# Changes to a minibinder against a thioesterase family protein

The target is a thioesterase family protein from Actinomycetota: MTTIRIPRRFEGPPGTGQGGYTAARVLDTIGGAGSVAFRSPIPLEEDLSLDQQAHDHWTLSAATGVTVLDITRWEPTWATISPVSIADATAARHRFDYSADNHPAHHCFSCGAQPESMQVHAGPLGDGRYSTDWTVPEWAAGDDGIVDHAVAWAAIDCTAAWFVASSGDQRPAFTVQLAVEVLEPLVAGATYALVGSQGDYPFEWDGRKRGACSAAFAADGTLVARSRSFWVALP

The starting binder is: MDFDDDPFQKLLVELAVLFEIDRFKRYLEKNGDTEESKKKRKKLKKKLKKLLKENGVLNEEREENIDRQL

Folding the sequences together gives this model.
Amino acid sequence: MTTIRIPRRFEGPPGTGQGGYTAARVLDTIGGAGSVAFRSPIPLEEDLSLDQQAHDHWTLSAATGVTVLDITRWEPTWATISPVSIADATAARHRFDYSADNHPAHHCFSCGAQPESMQVHAGPLGDGRYSTDWTVPEWAAGDDGIVDHAVAWAAIDCTAAWFVASSGDQRPAFTVQLAVEVLEPLVAGATYALVGSQGDYPFEWDGRKRGACSAAFAADGTLVARSRSFWVALP
Amino acid sequence: MDFDDDPFQKLLVELAVLFEIDRFKRYLEKNGDTEESKKKRKKLKKKLKKLLKENGVLNEEREENIDRQL
């Protein structure tokens, strides 16, 4: 039995650990790829128990016994997402239009509105996709200059969130299932284009349930990370 | 992926409660703990407990948490 603790600085939704960050922390502990389903709000500053339930199934649980995450070995079919230049991603970020009053997760360390947030603020590209430039912060990398895997997952998770929010009703929606693949190391100080979209995955929006894909592109157009996620809007 | 699978409803209800608590805390920060604020607090506590009950997730611990946070 292994314990995982999510520091408050990695808050996502109010009082809750950021989903992508927490998912990556768990998968890094297990080793290998997986899909993460979210079952309850992620407690901050508490020891969470990671337990293997079967050969290809783990749970992350609170001290109360409540299941927080279910994790399975799963290799998704990845969507193809066309590259976006850094310049176009930056222009899209300048079209991000949430204010502090309507930002659903204003304290999120990744997409929040606070000065200390990474401010992953994806705006419209004009073709239905959402994008932002993202410079990997120095604090997020180890001695080798490579970003903490959990921070990269958070940025990619949050980018998909802004595509999901494009329904125009601005109800907060949350990741309920997530898979991410990091194909190349992301480097502190480097700038990437993050893109959220439907991709070529055949998924129709309905009122509350939304699928999304995301990608990160290096300046030369190389795909360095991608995600597939399922989201549900709050009632 | 089964988009009609409803194992996430309890998660979403709990997140909704956390969001409403956060909205009220932001309201207090702007407006102070006035008599109107006390009325809003009382109404919000009832609303959130009702929401948890209607979705089958109300228990003593969650009721106490709402009372503590608000």
């Amino acid at each position: 039995m292994t314990t995982i603790r999510i520091p408050r600085r990695f808050e996502g939704p109010p009082g809750t650990g950021q989903g992508g960050y927490t998912a990556a922390r768990v998968l890094d502990t297990i080793g290998g790829a997986g899909s993460v389903a979210f079952r309850s709000p992620i407690p901050l500053e508490e020891d969470l128990s990671l337990d293997q339930q079967a050969h290809d199934h783990w749970t992350l649980s609170a001290a109360t016994g409540v299941t927080v995450l279910d994790i399975t070995r799963w290799e998704p079919t990845w969507a193809t997402i066309s590259p976006v230049s850094i310049a176009d991603a930056t222009a899209a970020r300048h079209r991000f239009d949430y204010s502090a009053d309507n930002h659903p997760a204003h304290h999120c360390f990744s997409c929040g509105a606070q000065p200390e947030s990474m401010q992953v603020h994806a705006g419209p590209l004009g073709d239905g996709r959402y994008s932002t430039d993202w410079t990997v912060p120095e604090w997020a990398a180890g001695d080798d200059g490579i970003v903490d895997h959990a921070v990269a997952w958070a940025a990619i998770d949050c980018t998909a969130a802004w595509f999901v929010a494009s329904s125009g009703d601005q109800r907060p929606a949350f990741t309920v299932q997530l898979a991410v693949e990091v194909l190349e190391p992301l480097v502190a100080g480097a700038t990437y284009a993050l893109v959220g979209s439907q991709g070529d995955y055949p998924f129709e929006w309905d009122g509350r349930k939304r699928g999304a894909c995301s990608a990160a592109f290096a300046a030369d157009g190389t795909l360095v990370a991608r995600s597939r996620s399922f989201w549900v809007a709050l009632p | 992926m089964d988009f009609d699978d409803d194992p996430f409803q309890k998660l979403l209800v709990e997140l909704a409660v956390l969001f409403e608590i956060d909205r009220f805390k932001r309201y207090l920060e702007k407006n102070g703990d006035t008599e109107e604020s006390k009325k809003k607090r009382k109404k919000l506590k009832k609303k959130l407990k009702k929401l948890l009950k209607e979705n089958g997730v109300l228990n003593e611990e969650r009721e106490e948490n709402i009372d503590r946070q608000l």

Every structure described here, and every gain, loss or tie in binding, is computed rather than measured.

1. What is the binding outcome of M1W, F3G and L15R in the starting binder? A predicted reduction. Binder Leu15 lies against target Pro41 and Phe174, while Met1 and Phe3, in the binder's opening loop, have no lasting contacts. The variant cannot be placed reliably on the target, perhaps because arginine brings charge to a nonpolar patch. The starting binder remains the parent, meaning the best design so far.

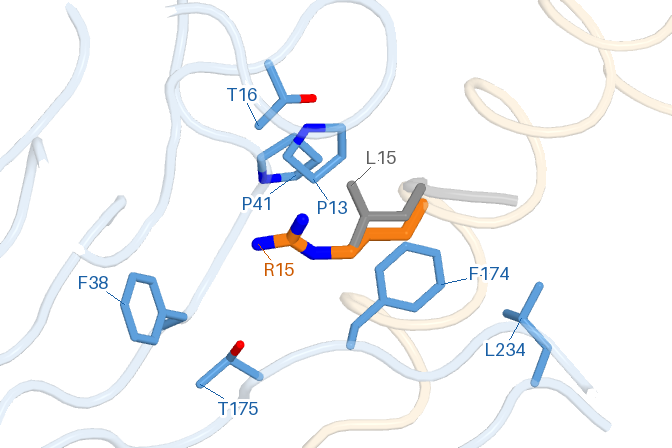
L15R is shown with the old side chain gray, the new one orange, and target residues, including Pro41 and Phe174, blue. The close-ups each come from a single predicted structure, whose polar contacts are dashed; the text goes by what most predictions agree on, which may be fewer bonds.

2. Should M1F, F8A and A16F go into affinity maturation? They are optional; predicted binding seems unaffected, and the parent stays. In the binder's first helix, Ala8 only grazes target Val176, where Phe8 rested. Binder Phe1 reaches target Trp74 and Phe230, and binder Phe16 meets target Leu234, so the added rings may offset the lost one.

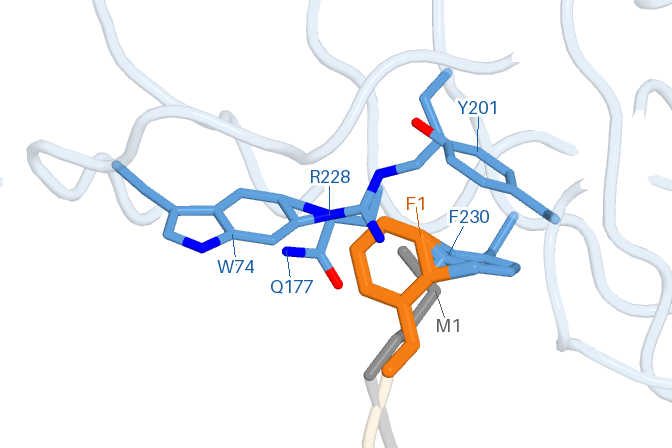
M1F is shown with target Trp74, Gln177, Arg228 and Phe230.

3. Are L11M, R26K and E61F together beneficial, detrimental or neutral? Strongly detrimental in the prediction, so they are dropped. Binder Leu11 lines target residues Phe38 to Pro41, and binder Arg26 hydrogen-bonds to target His106 and the Ala100 backbone. Glu61, in the binder's third helix, hardly reaches the target. The variant has no dependable bound structure, leaving the cause open.

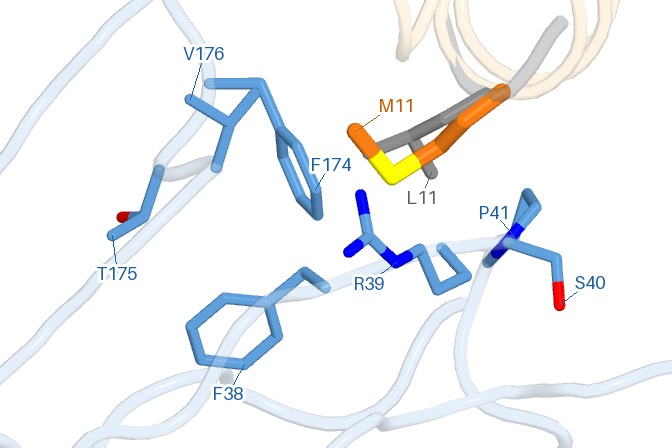
L11M is shown with target Phe38, Arg39, Ser40 and Pro41.

4. What happens to binding with E14Q, L18F and K30E? A large predicted reduction, and the parent stays. Binder Glu14 and Leu18 touch target Pro41, and binder Lys30 forms a salt bridge with target Asp101. The variant's placement is uncertain, but Glu30 could turn that attraction into repulsion, and a ring at position 18 could crowd the proline.

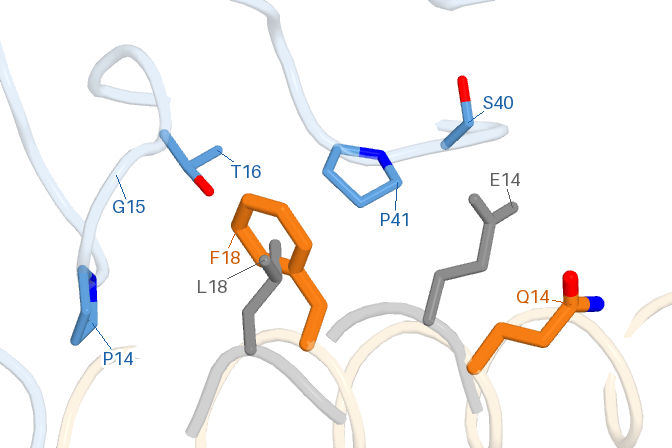
L18F and E14Q are shown with target Pro14, Ser40 and Pro41.

5. Should E14Y, L18M and R26D be carried forward? No; they seem to undermine predicted binding severely, and no convincing complex emerges. The binder's contacts with target Pro41 are again at stake. Aspartate is also probably too short to replace binder Arg26 at target Ala100 and His106, and its side chain cannot donate hydrogen bonds.

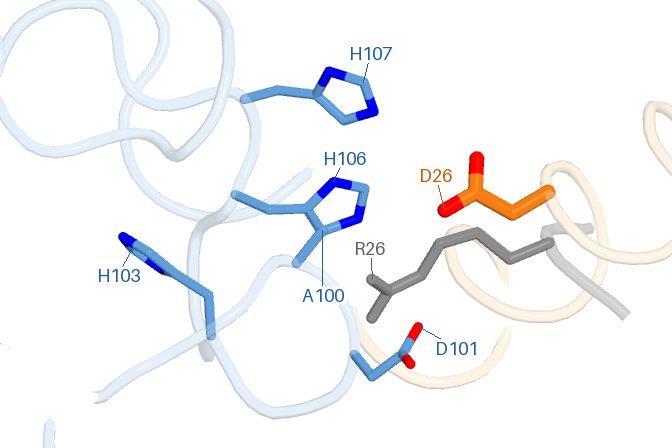
R26D is shown with target Ala100, Asp101 and His106.

6. Which label fits F3V, D22R and K30R: beneficial, detrimental or neutral? Detrimental, by a wide predicted margin, so the parent stays. Binder Asp22 sits against target Pro14, where a long, positive arginine may fit poorly. K30R keeps the charge facing target Asp101, and binder Phe3 has no stable contact to lose. Without a reliable structure, D22R is only a suspect.

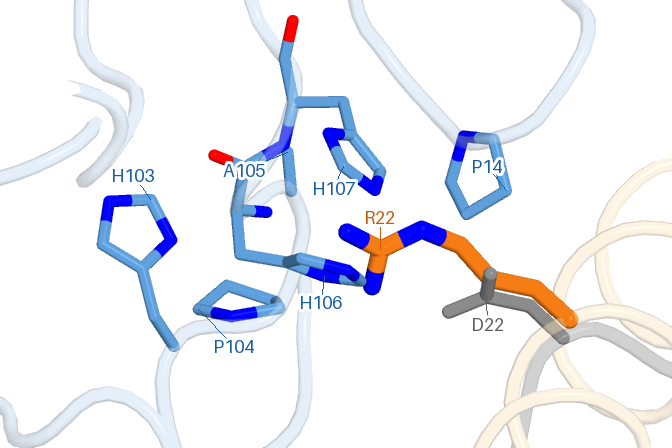
D22R is overlaid on the parent's pose with target Pro14, His106 and His107.

7. What is the binding outcome of F3Y, F8A and A16Y? No meaningful predicted shift, and the parent is kept. Binder Tyr3 settles against target Val176 and Phe230, and binder Tyr16 against target Leu234 and Pro235. Binder Ala8 still touches target Val176, but offers less surface than phenylalanine. As in step 2, gains and losses may cancel.

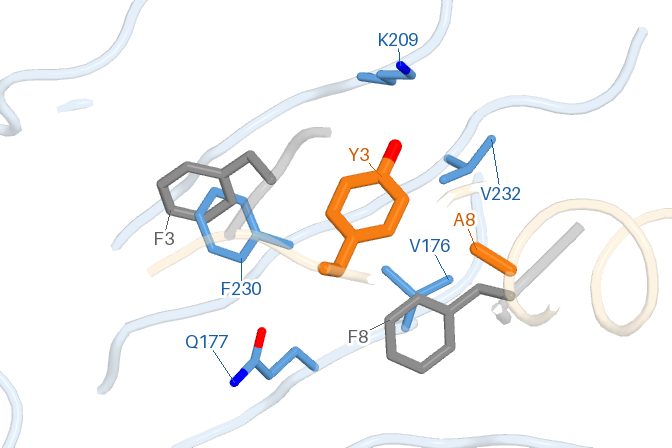
F3Y and F8A are shown with target Val176 and Phe230, with the parent overlaid on the new pose.

8. Should P7E, L12V and A16Y go into affinity maturation? Yes; they seem to boost predicted binding greatly, and this variant becomes the parent. Binder Glu7 forms a salt bridge with target Arg39, which proline merely touched. Binder Val12 keeps leucine's contacts with target Val232 and Leu234 and adds Phe174. Binder Tyr16 covers target Phe174 and Leu234, and the unchanged binder Phe3 now meets target Lys209 and Val232. Charge pairing and a closer nonpolar fit plausibly both help, though no single change can be credited.

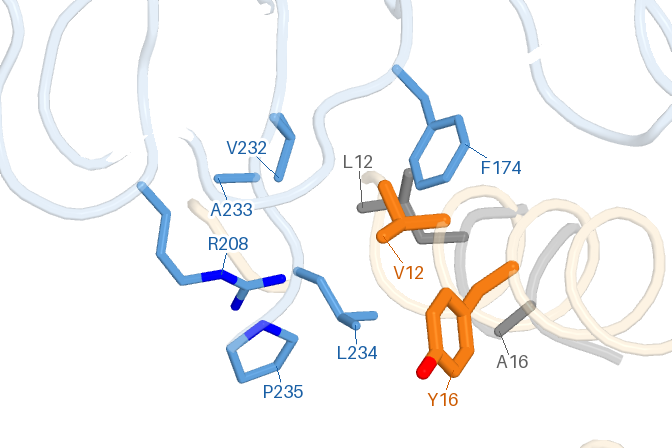
L12V and A16Y are shown with target Phe174, Val232 and Leu234.

9. Are D6P, F8T and V12L beneficial, detrimental or neutral? Highly detrimental to modelled binding, so none is kept. Binder Phe8 spans target Ala37, Arg39, Val176, Gln177 and Val232, a surface that small, polar threonine only skims. Binder Leu12 lacks valine's contact with target Leu234, and binder Pro6 loses a faint touch on target Arg208. Binder Phe3 also releases target Lys209, suggesting that the disturbance spreads to the opening loop.

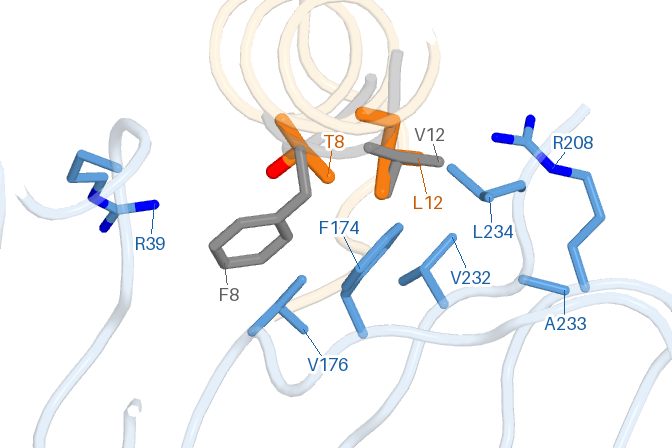
V12L and F8T are shown with target Arg39, Phe174, Val176 and Val232.

10. What do D5E, Q9D and E29A do to binding? They give a predicted improvement, and the variant becomes the parent. Binder Glu5, longer than aspartate, reaches target Lys209 for a salt bridge. Binder Asp9 replaces glutamine's hydrogen bond to target Arg208 with a salt bridge, and binder Asp6 now pairs with that arginine too. Binder position 29 has no regular contact before or after, so acids matching this basic patch are the likeliest explanation.

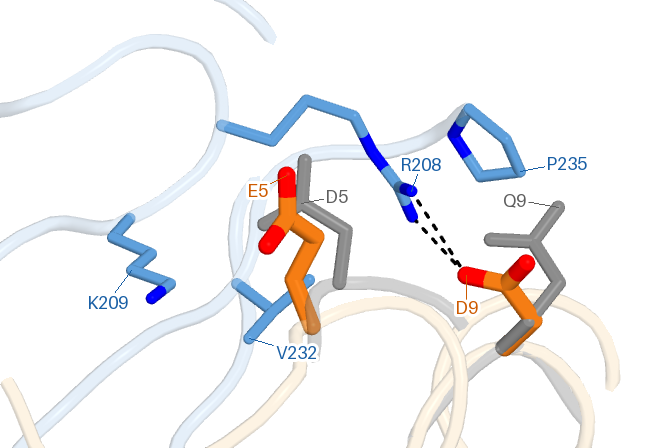
D5E and Q9D are shown with target Arg208 and Lys209.

11. Do V12Y, Y16F and K30Y belong in affinity maturation? No; they seem to undermine predicted binding badly, leaving no trustworthy placement. Binder Val12 nestles among target Phe174, Val232 and Leu234, where tyrosine may be too bulky. K30Y removes the charge that pairs with target Asp101, while Y16F removes only a hydroxyl.

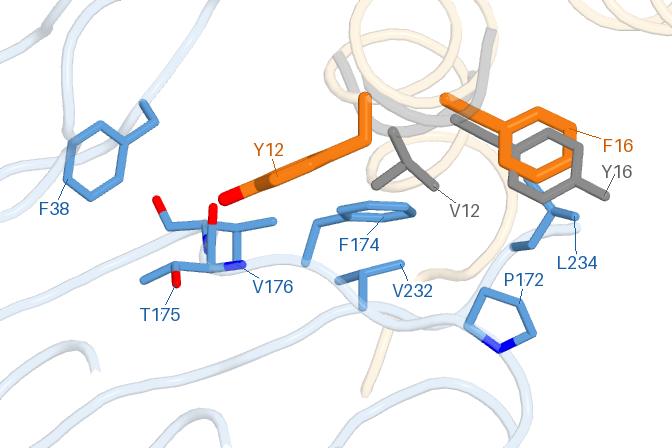
V12Y and Y16F are overlaid on the parent's pose with target Phe174, Val232 and Leu234.

12. Which label suits D6T, Y16F and R26K: beneficial, detrimental or neutral? Neutral, as predicted, so the parent stays. Binder Phe16 keeps tyrosine's contacts with target Pro172, Phe174 and Leu234, suggesting that the hydroxyl is dispensable. Binder Lys26 still hydrogen-bonds to the target backbone at Ala100 and adds His103. Binder Thr6 gives up the salt bridge to target Arg208 with no evident net cost. Y16F and R26K thus look unlikely to explain steps 11 and 3.

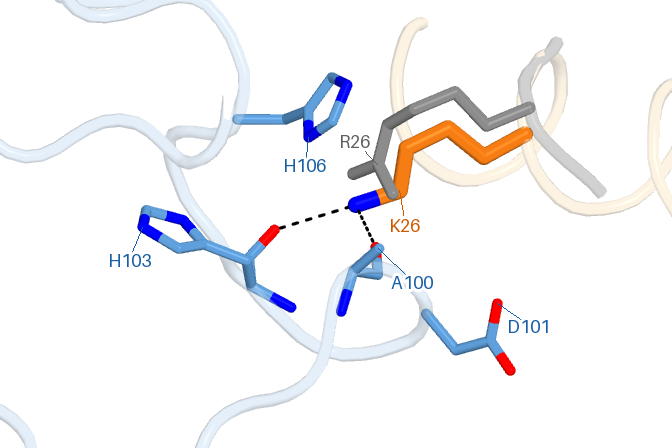
R26K is shown with target Ala100, His103 and His106.

13. What is the binding outcome of F8W, E14G and L18K? A predicted reduction, and the parent is retained. Binder Trp8 keeps most of phenylalanine's partners but loses target Ala37, and binder Phe3 and Glu5 loosen their hold on target Lys209. Binder Lys18 still touches target Pro41, whereas binder Gly14 does not. The larger ring may displace its neighbours, and glycine may weaken the helix.

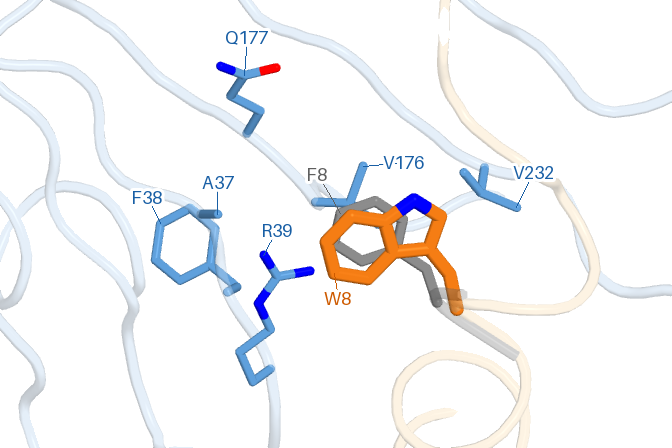
F8W is shown with target Ala37, Arg39, Val176 and Val232.

14. Should E7Q, F8R and Y16I be carried forward? No; they seem to weaken predicted binding greatly. Binder Gln7 trades the salt bridge with target Arg39 for a hydrogen bond. Binder Arg8 brings charge onto nonpolar target Val176 and Val232, near Lys209, which probably repels it. Binder Ile16 loses target Pro172 and Phe174, so each change could contribute.

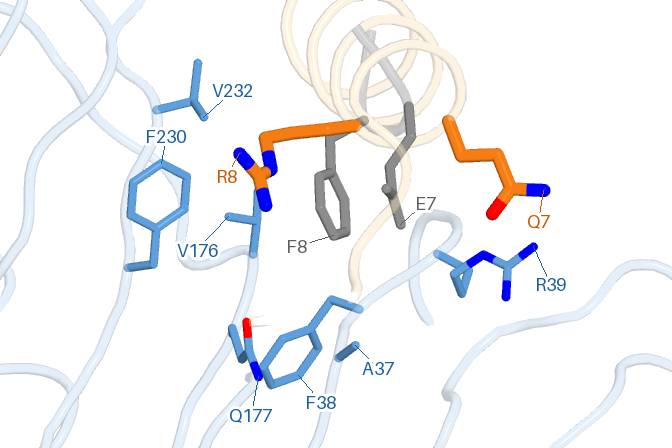
F8R and E7Q are shown with target Arg39, Val176, Phe230 and Val232.

15. Are L15A, Y16Q and F19H beneficial, detrimental or neutral? Sharply detrimental in the prediction, and all are discarded. Binder Ala15 loses target Pro13 and Pro41, and binder Gln16 retains only target Leu234. Binder Phe19 lies among target Pro13, Pro14, Pro104, Ala105 and Phe174, but histidine makes no lasting contact. This proline-rich surface appears to need substantial hydrophobic side chains.

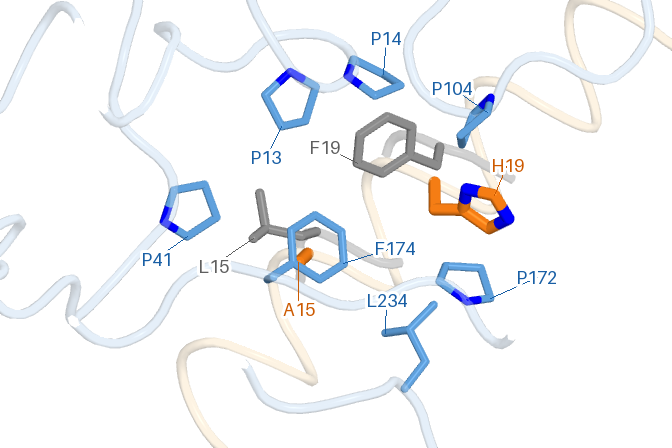
F19H and L15A are shown with target Pro13, Pro41, Pro104 and Phe174.

16. How does binding respond to Y16E, R26Y and N55K? With a predicted reduction, so the parent stays. Binder Glu16 loses target Pro172 and sets a charge beside nonpolar Phe174 and Leu234. Binder Tyr26 touches target Ala100 and His106 but lacks arginine's hydrogen bond to the backbone. These costs may outweigh the firmer contact between Lys55, in the binder's second helix, and target Pro235.

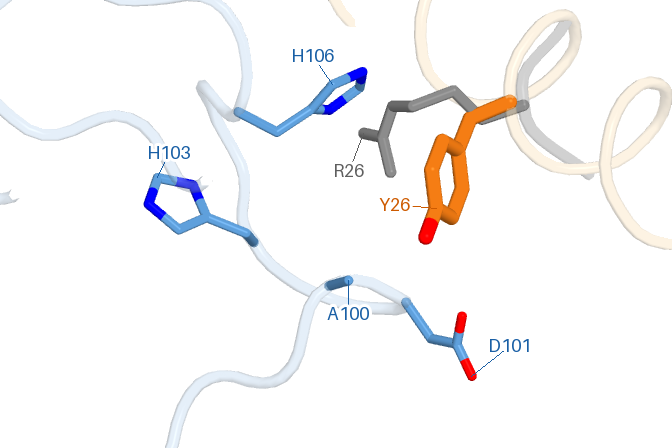
R26Y is shown with target Ala100, Asp101 and His106.

17. Should L11E, V13M and Y16L go into affinity maturation? No; predicted binding seems far weaker, with no credible bound arrangement. Binder Leu11 lies along target Phe38, Arg39 and Ser40, and burying glutamate there may be costly despite the nearby arginine. The other changes could disturb binder Val13 at target Pro235 and the ring contact with target Phe174, so blame cannot be assigned.

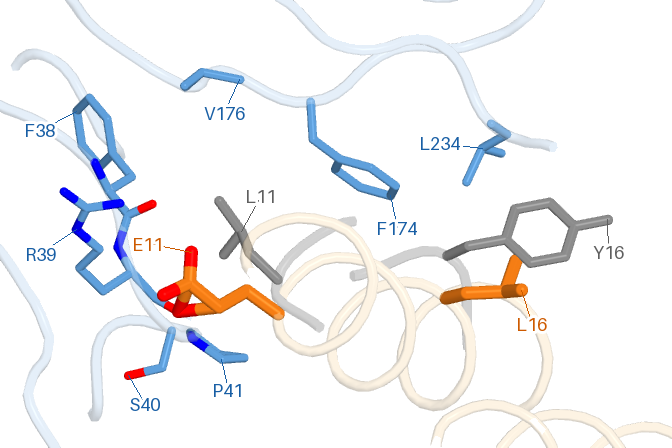
L11E and Y16L are shown with target Phe38, Arg39, Phe174 and Leu234.

18. Which label fits F3T, E7Y and D9W: beneficial, detrimental or neutral? Detrimental to predicted binding, and the parent stands. Binder Phe3 rests against target Val176, Phe230 and Val232 and makes a backbone hydrogen bond with Lys209; threonine keeps none of this. Binder Tyr7 and Trp9 still touch target Arg39 and Arg208, respectively, but their rings apparently do not make up for these losses and the missing salt bridges.

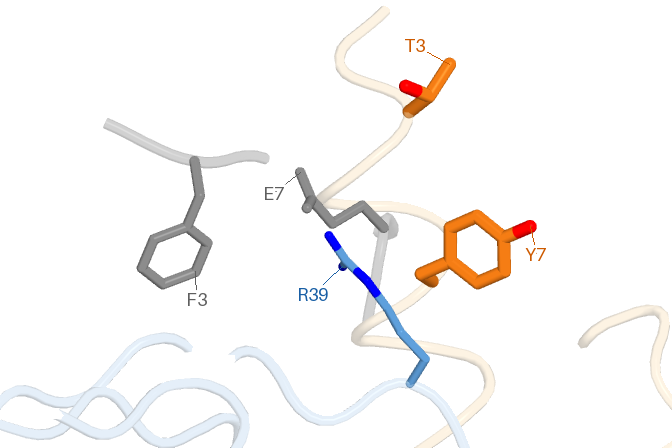
F3T and E7Y are shown with target Arg39, with the parent overlaid on the new pose.

The best design comes from step 10. It carries D5E, P7E, Q9D, L12V, A16Y and E29A, has a confidently modelled interface, and is predicted to bind far better than the starting binder.

Its sequence is: MDFDEDEFDKLVVELYVLFEIDRFKRYLAKNGDTEESKKKRKKLKKKLKKLLKENGVLNEEREENIDRQL

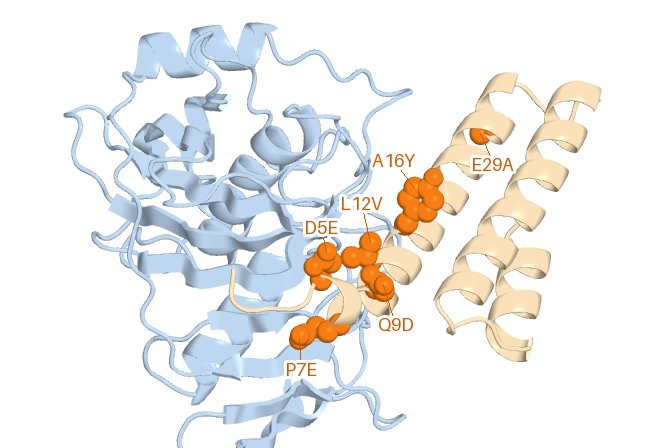
The final complex is shown with the target pale blue, the binder pale orange, and side chains that differ from the start as orange spheres.

The predictions favor a binder whose first helix presents a hydrophobic face edged with charges. That face consists of Phe8, Leu11, a compact Val12, Leu15, tyrosine or phenylalanine at 16, and Phe19, supported by Phe3 in the opening loop. Acids at binder positions 5, 7 and 9 suit target Lys209, Arg39 and Arg208, respectively. Farther along, arginine or lysine at binder position 26 donates a hydrogen bond to the target backbone, and binder Lys30 pairs with target Asp101.

Because the changes come in groups, these preferences are inferences. The predictions argue against charge at binder positions 8, 11, 15 and 16, bulk at 12, small or polar replacements at 15 and 19, and giving up the salt bridges at 7, 9 and 30.